Substitutions in a nanobody against a Pseudomonas DUF4274 protein

The target is a DUF4274 domain-containing protein from Pseudomonas, and the sequence used may be just one domain of it.

Target sequence: MEEPDLTPLILDVIREHLESATPADWHAYADGSNYSDNQPGLKWLLDQPSLEVATALTIYWNLGAAWYVAFEHVEQVDDAETFEMLRLIETRVQNGFYQGRSIWFDPMQSESARPDDYPDQPVNRPVPPAMLQVVNGTEYYDQELVQSEYDDGLPLHVSQRIHDLFDSL

Starting nanobody (VHH): DVQLQASGGGSVQAGGSLRLSCVASQNISNIYQVGWYRQVPGSQRERVALIVLGFTSYAGSVEGRFTISRDNAKNSIYLQMNNLKPEDSAVYYCRAADGTEYWGQGTQVTVSS

Backbone model:
Amino acid sequence: MEEPDLTPLILDVIREHLESATPADWHAYADGSNYSDNQPGLKWLLDQPSLEVATALTIYWNLGAAWYVAFEHVEQVDDAETFEMLRLIETRVQNGFYQGRSIWFDPMQSESARPDDYPDQPVNRPVPPAMLQVVNGTEYYDQELVQSEYDDGLPLHVSQRIHDLFDSL
Amino acid sequence: DVQLQASGGGSVQAGGSLRLSCVASQNISNIYQVGWYRQVPGSQRERVALIVLGFTSYAGSVEGRFTISRDNAKNSIYLQMNNLKPEDSAVYYCRAADGTEYWGQGTQVTVSS
């Protein structure tokens, strides 16, 4: 059976969307995409200096940072890639790499992952204070409203383009 | 290199259910395209269900009755088959693809009326 590999085609659609998307679209992707499958998109976003700090913090907590406070070194974890991504985000937030501050965000009020999600986890390496900051933007993210306009963090028309690729098989 | 082991087939009466499982010999969480295919002797292999980067697609003949899923922690791919019909009788194969194709050995599903 000869069948095309859709992975690169779908990644191209997602990349095209992200390259032309707004800060709100990037935030919706970071909040709503499937963290089992979204690492290529996240890695591209995390390399963008224009990324909102609120979005970088959303990614950080959704990657499971609250669980990783128990571990100081990459040799202690099963998922070295996620561990290294968390450290990279910390460095870039602390160094001011991310320029966008329009979106309001408080990690402790997130409707997604929060710093207090694992209250019994031993804290052997606390997160840097910058990761707990409140970002005082003027634009507020409404997760329920976004769910009507996005499918797994992608606008409905982008999601439809992806589904159309399956129909071309 | 990557080996897929399919299981869960069997004989069932029409209207019944079966759950197919496919376990990989090594971690395939970074292989984003996985699926189930079926073949009746003398016919071409038919795509039944597909996951690519979390997006799913189904053959029209099984939509609403079959559900594909994966569990990366268990290194497994599943096909839940409900309301089975005699025309669903086939050998079912799992597949993973990352530029290279990996196929399971197949598991027979037989649905009697």
């Amino acid at each position: 059976m000869e069948e095309p590999d859709l992975t690169p085609l779908i990644l191209d659609v997602i990349r095209e969307h992200l390259e032309s998307a707004t800060p709100a679209d990037w935030h919706a992707y970071a909040d709503g995409s499937n963290y089992s499958d979204n690492q290529p998109g996240l890695k591209w976003l995390l390399d963008q200096p224009s990324l909102e700090v609120a979005t970088a913090l959303t990614i950080y907590w959704n990657l499971g940072a609250a669980w990783y406070v128990a571990f100081e070194h990459v040799e202690q974890v099963d998922d070295a890639e996620t561990f290294e991504m968390l450290r990279l985000i910390e460095t870039r937030v602390q160094n001011g790499f991310y320029q966008g501050r329009s979106i309001w965000f408080d990690p402790m009020q997130s409707e997604s992952a929060r710093p207090d999600d694992y209250p019994d986890q031993p804290v052997n390496r606390p997160v840097p204070p910058a990761m707990l900051q409140v970002v005082n933007g003027t634009e507020y993210y409404d997760q329920e409203l976004v769910q009507s306009e996005y499918d797994d963090g992608l606008p409905l028309h982008v999601s439809q383009r992806i589904h159309d690729l399956f129909d071309s098989l | 290199d990557v080996q897929l082991q399919a299981s869960g087939g069997g004989s069932v009466q029409a209207g019944g259910s079966l759950r197919l499982s496919c376990v990989a010999s090594q971690n395939i969480s970074n292989i984003y395209q996985v699926g189930w295919y079926r073949q009746v002797p003398g016919s071409q292999r038919e795509r039944v269900a597909l996951i690519v980067l979390g997006f799913t697609s189904y053959a029209g003949s099984v939509e609403g009755r079959f559900t594909i899923s994966r569990d990366n922690a268990k290194n497994s791919i599943y096909l839940q088959m409900n309301n089975l019909k005699p025309e669903d009788s086939a050998v079912y194969y799992c597949r993973a693809a990352d530029g290279t194709e990996y196929w399971g050995q197949g598991t027979q599903v037989t649905v009697s009326s």

Numbering runs sequentially along each chain, not by an antibody scheme. All structures and binding effects described here are computed, and none is measured.

The site on the target is a largely hydrophobic helical surface, including Leu6, Thr7, Ile10, Leu11, Ile162 and Phe166, bordered by loops bearing the acids Glu3, Asp5, Asp37 and Asp152. The nanobody starts with CDR2 against the helices and with CDR3 and part of its framework beside the target's N-terminus. Every substitution is in the nanobody, and each mutant is made from and compared with the baseline, the best design so far.

The first mutant has proline in place of Leu50, glutamine in place of Phe55 and lysine in place of Ser57. All three original residues touch the target's Phe166, and Phe55 also reaches its Ile10, Leu154 and Ile162. The mutant is predicted to perform far worse than the baseline. It has no reliable docked position, so I can only infer that polar groups suit this patch poorly, or that proline distorts the strand.

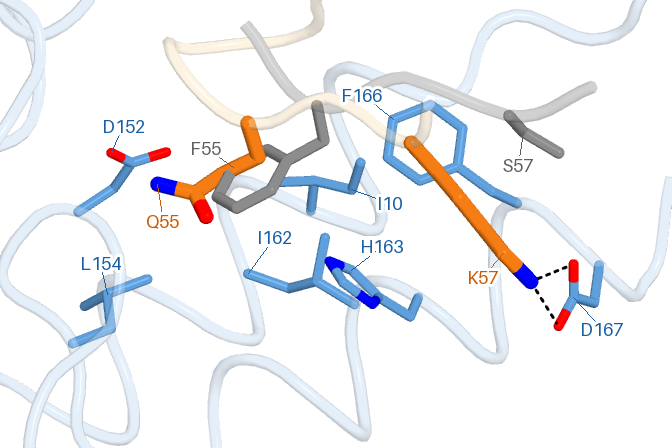
Glutamine in place of Phe55 and lysine in place of Ser57, with old side chains gray, new ones orange and target residues, including Ile10, Ile162 and Phe166, blue. Here and below, any dashes link polar atoms that lie close in one sampled model; only those that persist from model to model count as bonds in the text.

Next come glycine in place of Val52 and alanine in place of Leu53. The valine sits among the target's Leu6, Thr7, Ile10 and Phe166, and the leucine against its Thr7, Ile10 and Leu11. Together the substitutions produce a large loss in predicted binding. No convincing complex emerges, probably because the shortened side chains leave too little nonpolar surface to bury.

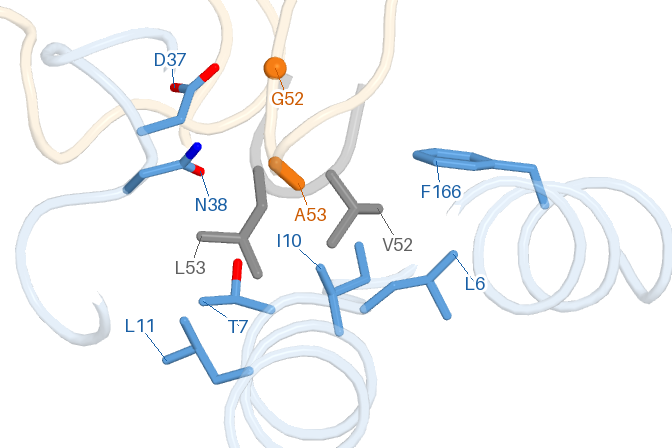
Glycine in place of Val52 and alanine in place of Leu53, near target Leu6, Thr7, Ile10 and Leu11.

Another mutant puts tyrosine in place of Leu53, on that same helix, and aspartate in place of Gly54, which only grazes the target's Asp37. The computed outcome is a large loss, with no dependable contacts to read. The ring may be too bulky, or the new carboxylate may be repelled by the acidic loops.

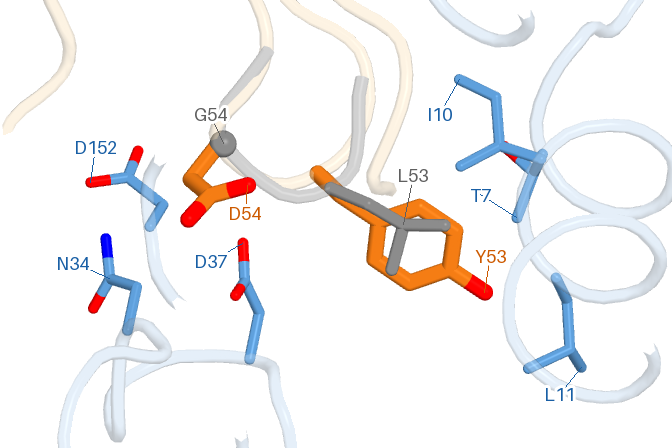
Tyrosine in place of Leu53 and aspartate in place of Gly54, near target Ile10, Leu11, Asp37 and Asp152.

The same two positions then receive arginine in place of Leu53 and of Gly54, along with threonine in place of Glu101, a CDR3 residue that brushes the target's Met1. This mutant is expected to bind far less well than the baseline, and it cannot be placed with confidence. Positive charge is evidently not enough on this acidic target, perhaps because arginine is a poor stand-in for a packed leucine.

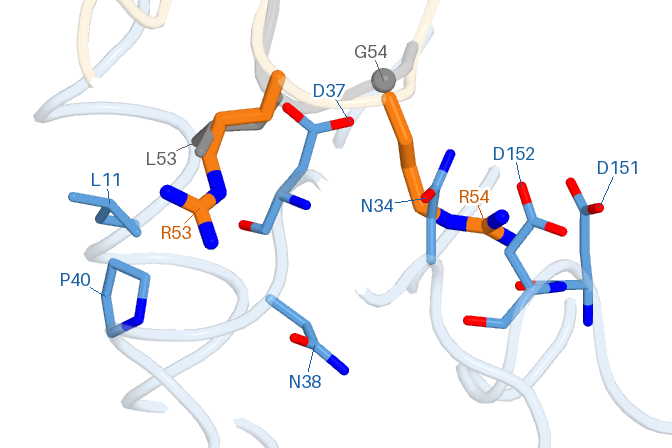
Arginine in place of Leu53 and Gly54, overlaid on the baseline's pose near target Leu11, Asp37 and Asp152.

Away from CDR2, a mutant carries aspartate in place of Tyr32, leucine in place of Ala97 and lysine in place of Thr100. The CDR1 tyrosine rests on the target's Thr7, Asp37 and Pro40, while the two CDR3 residues make no lasting contact. The set produces essentially no net change in predicted binding and is not kept. Asp32 retains only target Thr7, and Leu97 meets target Asp5 as the nanobody's Gly99 loses its backbone hydrogen bond to that residue. Gains and losses may cancel.

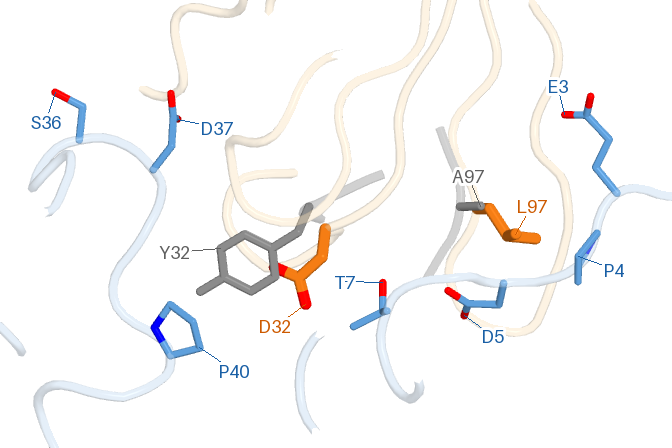
Aspartate in place of Tyr32 and leucine in place of Ala97, near target Asp5, Thr7, Asp37 and Pro40.

Back in CDR2, histidine goes in place of Gly54, at the edge of target Asp37, and tyrosine in place of Phe55, on the hydrophobic patch. The predicted outcome is an improvement, and this becomes the baseline. His54 lies against the target's Asn34 and Asp37 and hydrogen-bonds to its Asp37 and Asp152, with a backbone hydrogen bond to Asp37 as well. Tyr55 keeps target Ile10, Ile162 and Phe166, trading Leu154 for His163. I suspect the new hydrogen bonds matter most, though the two substitutions are not separated here.

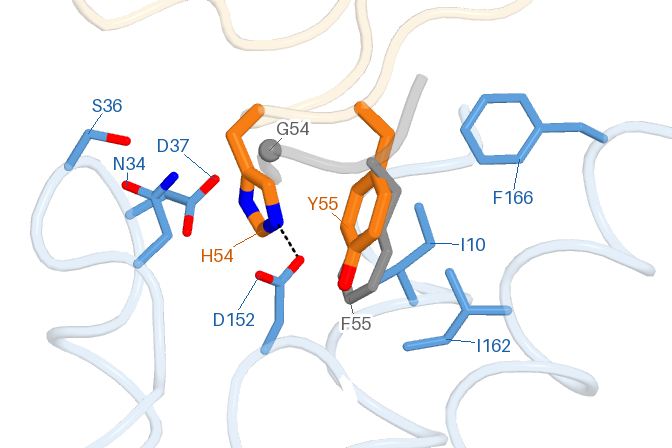
Histidine in place of Gly54 and tyrosine in place of Phe55, near target Asn34, Asp37, Asp152 and Phe166.

The next mutant has tyrosine in place of that hydrogen-bonding His54, asparagine in place of Ser57 and tyrosine in place of Glu101. The serine touches target Phe166, and the glutamate now bonds to the backbone of target Glu3, close to the like charge of Glu2. In the prediction, the mutant performs far worse than the baseline. Asn57 and Tyr101 keep those contacts and the charge clash is gone, but Tyr54 leans on the target's Asn34 and Gln39 without bonding to either aspartate. That is the likeliest cost.

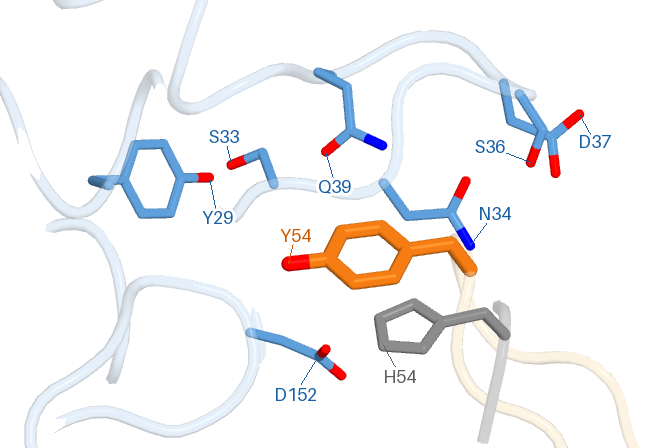
Tyrosine in place of His54, near target Asn34, Asp37, Gln39 and Asp152.

Tyrosine in place of His54 appears again, now with histidine in place of Ala97, which lightly touches target Asp5. The pair produces a large loss in computed binding. His97 settles against target Asp5, and Tyr54 reaches target Asp37, again without the hydrogen bonds. Two such results with different partners point to position 54, where a ring alone seems insufficient.

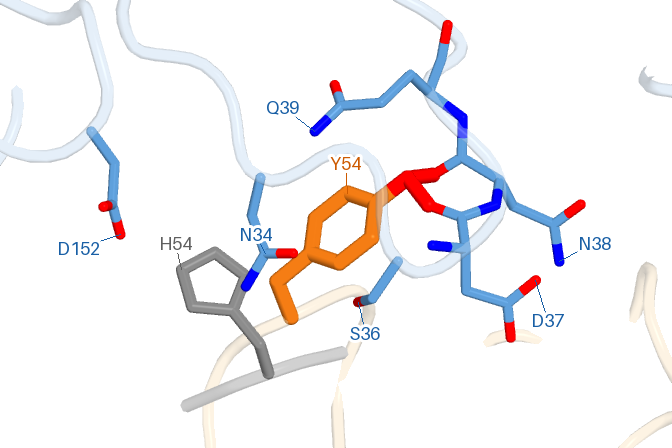
Tyrosine in place of His54, with target Asn34, Asp37, Asn38, Gln39 and Asp152.

A further mutant combines glutamate in place of Ile31, leucine in place of Ala97 and histidine in place of Asp98. The isoleucine has no stable partner on the target, and the other two skim its Asp5. The modelled outcome is an improvement, and all three are carried forward. Leu97 packs against target Asp5, while Glu31 and His98 make only glancing contact with target Thr7 and Asp5, respectively. The nanobody's Arg95 regains the salt bridge to target Glu3 that it has in the starting design. Removing an acid beside Asp5 plausibly helps, but no substitution can claim the gain alone, and Leu97 also appears in the earlier neutral mutant.

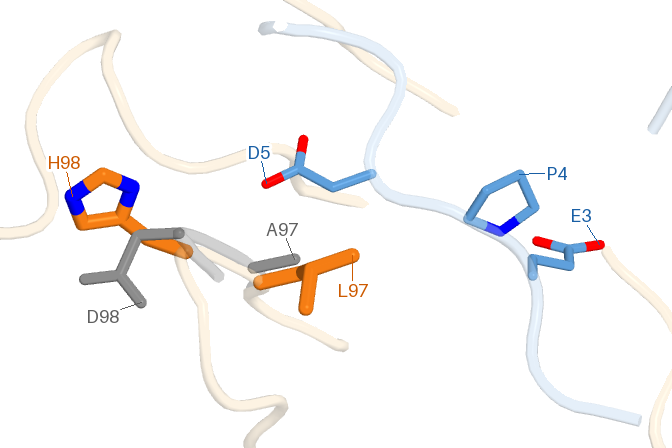
Leucine in place of Ala97 and histidine in place of Asp98, near target Glu3, Pro4 and Asp5.

In CDR1, proline goes in place of Asn30, which hydrogen-bonds to the backbone of target Ser36, and methionine in place of Val34, which has no regular contact with the target. This mutant is predicted to perform better than the baseline and replaces it. Pro30 rests on target Asp37, while Met34 stays out of the interface. The contacts explain little, though proline may stiffen the loop or methionine adjust its internal support.

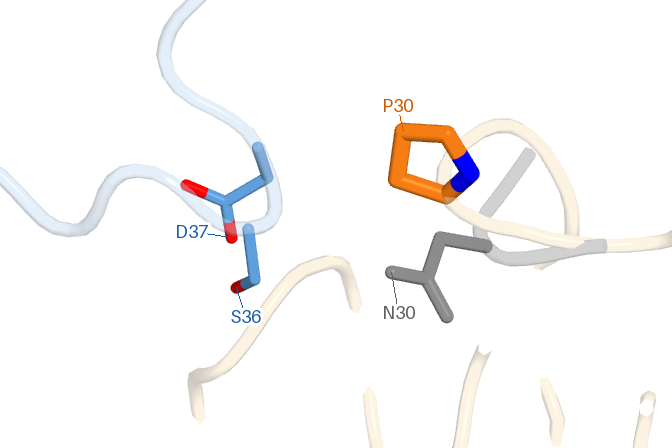
Proline in place of Asn30, near target Ser36 and Asp37.

Then come methionine in place of Leu50, tyrosine in place of Arg95 and tyrosine in place of Leu97. The leucines touch the target's Phe166 and Asp5, respectively, and the arginine pairs with its Glu3. These substitutions produce a steep fall in predicted binding. Met50 shifts to target Leu169, Tyr97 stays on target Asp5, and Tyr95 touches target Glu3 but cannot form a salt bridge. Losing the charge pair, the Phe166 contact or both could account for it.

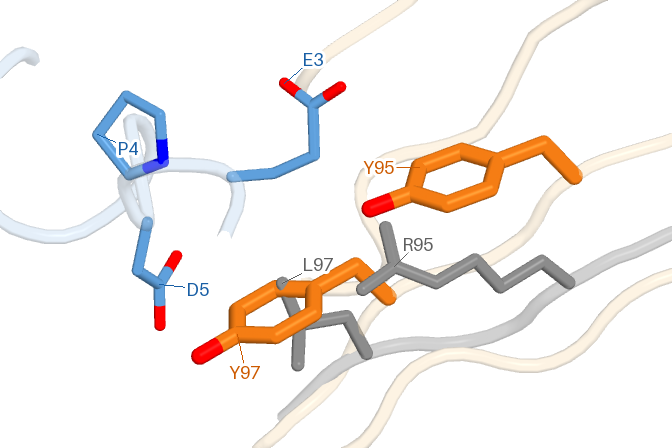
Tyrosine in place of Arg95 and Leu97, near target Glu3, Pro4 and Asp5.

Another mutant has threonine in place of Val52, between the target's helices, and methionine in place of His54, between its Asp37 and Asp152. The computed outcome is a large loss. Thr52 hydrogen-bonds to the target's Thr7 and keeps Phe166 but gives up Leu6 and Ile10. Met54 touches the same residues as histidine without its hydrogen bonds. Filling roughly the same space seems inadequate when the polarity is mismatched.

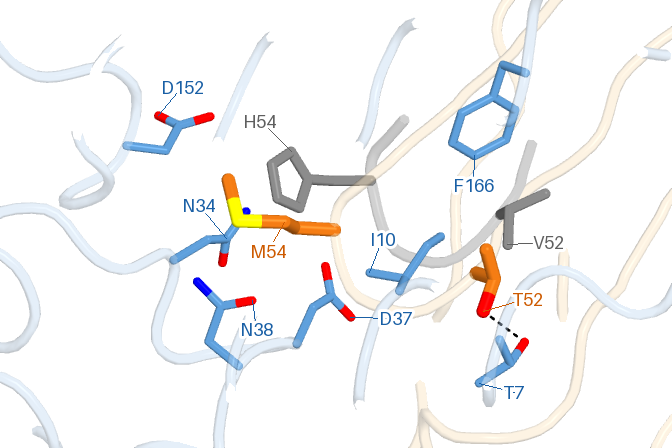
Threonine in place of Val52 and methionine in place of His54, near target Thr7, Ile10, Asp37 and Asp152.

Tyrosine in place of Val52 and asparagine in place of Arg95 alter both that helical contact and the salt bridge to target Glu3. The mutant is expected to fare far worse than the baseline, and no trustworthy arrangement is found. The ring probably overfills the valine's space, and the missing charge may add to the damage.

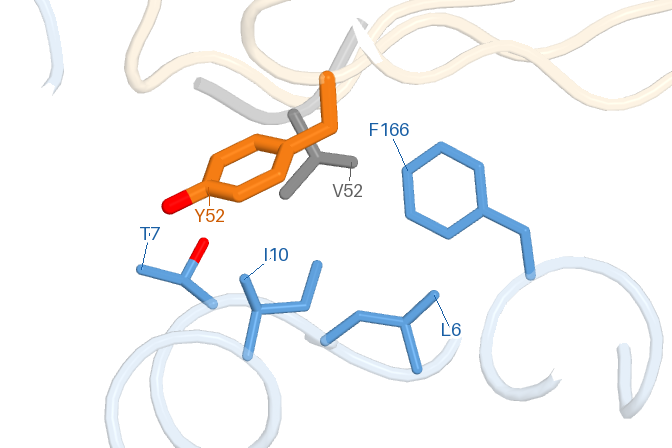
Tyrosine in place of Val52, near target Leu6, Thr7, Ile10 and Phe166.

Next are tyrosine in place of Leu50, serine in place of Leu53 and serine in place of Gly99. Leu50 touches target Phe166, Leu53 now spans target Thr7, Ile10, Leu11 and Asp37, and the glycine just reaches target Asp5. The combination produces a large loss in modelled binding and leaves the docking uncertain. Losing Leu53 is a likely contributor, since every mutant lacking it does badly, although it is never changed alone.

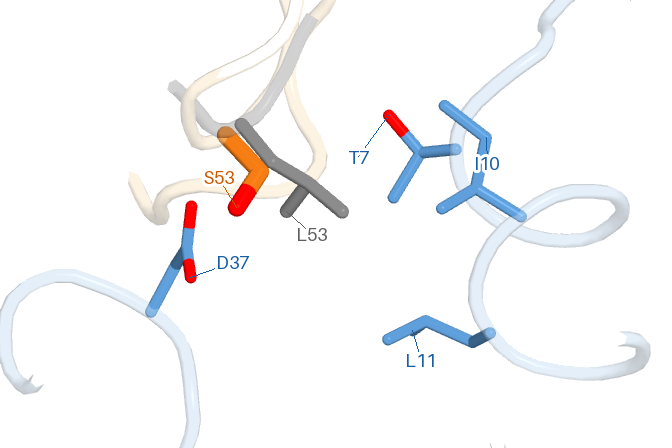
Serine in place of Leu53, overlaid on the baseline's pose near target Thr7, Ile10, Leu11 and Asp37.

Serine in place of Pro30, which rests on target Asp37, is paired with leucine in place of Val52, between the helices. The predicted outcome is a large loss. Ser30 only brushes the target's Ser36 and Asp37, whereas Leu52 keeps all the valine's neighbours. The contacts do not settle the cause, which could be crowding by leucine or a looser CDR1.

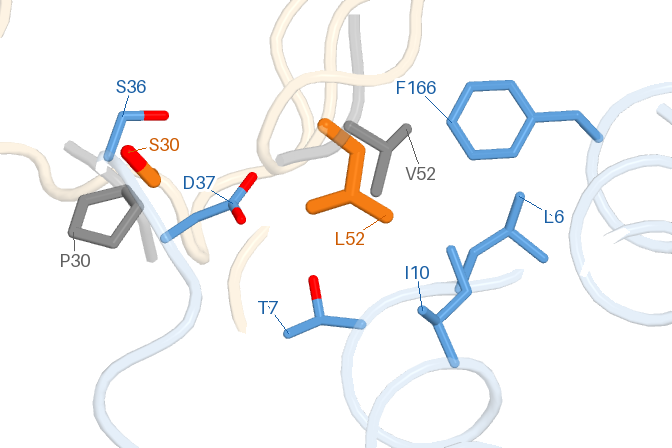
Serine in place of Pro30 and leucine in place of Val52, near target Ile10, Ser36, Asp37 and Phe166.

Glycine in place of Ser57 comes with leucine in place of Gly99. The serine lies against target Phe166, and Gly99 grazes target Asp5. The mutant is predicted to perform worse than the baseline. Gly57 scarcely reaches the phenylalanine, and Leu99 gains no firmer contact. The cost may be lost packing or altered backbone flexibility at either position.

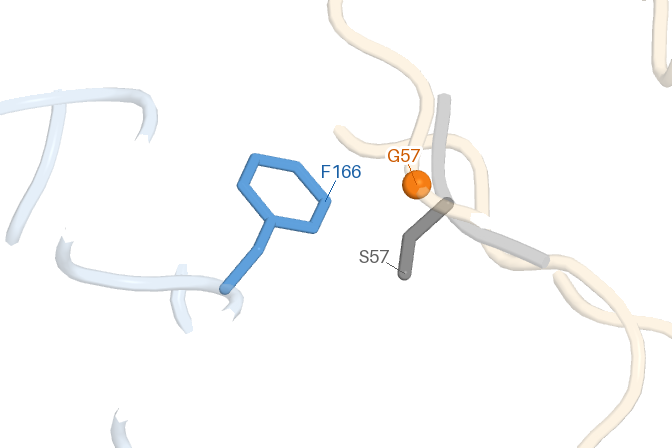
Glycine in place of Ser57, beside target Phe166.

The best design overall carries Pro30, Glu31, Met34, His54, Tyr55, Leu97 and His98. Its interface is modelled with confidence, and it is predicted to bind far better than the starting nanobody.

Final sequence: DVQLQASGGGSVQAGGSLRLSCVASQNISPEYQMGWYRQVPGSQRERVALIVLHYTSYAGSVEGRFTISRDNAKNSIYLQMNNLKPEDSAVYYCRALHGTEYWGQGTQVTVSS

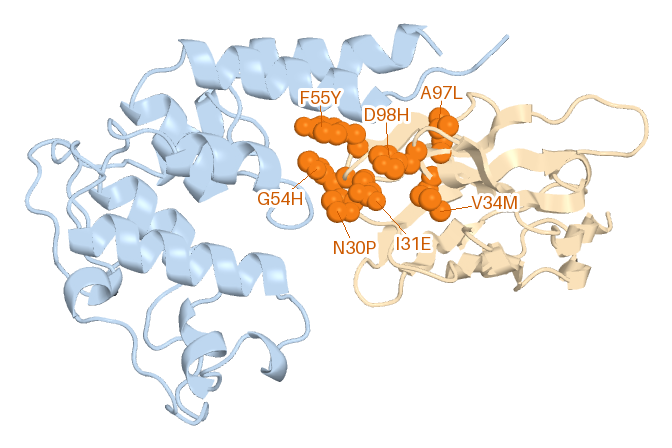
The whole final complex, with the target pale blue, the nanobody pale orange and side chains that differ from the start as orange spheres.

For this target, the predictions favor a closely fitted hydrophobic centre with polar partners for the surrounding acids. On the nanobody, that means Leu50, a compact Val52, Leu53 and an aromatic ring at 55 covering the helices around target Ile10 and Phe166, with Ser57 at the edge. Position 54 does best as a histidine hydrogen-bonding to target Asp37 and Asp152. The nanobody's Arg47, Arg95 and Tyr37 hold target Glu3, and its Gln33 bonds to the nearby backbone. Pro30, Leu97 and removal of the acid at 98 belong to favored combinations, though their separate worth is unknown. With the same caution about grouped substitutions, the predictions argue against resizing Val52, putting polar groups into the hydrophobic centre, giving up Arg95, or exchanging His54 for a side chain that packs without making its hydrogen bonds.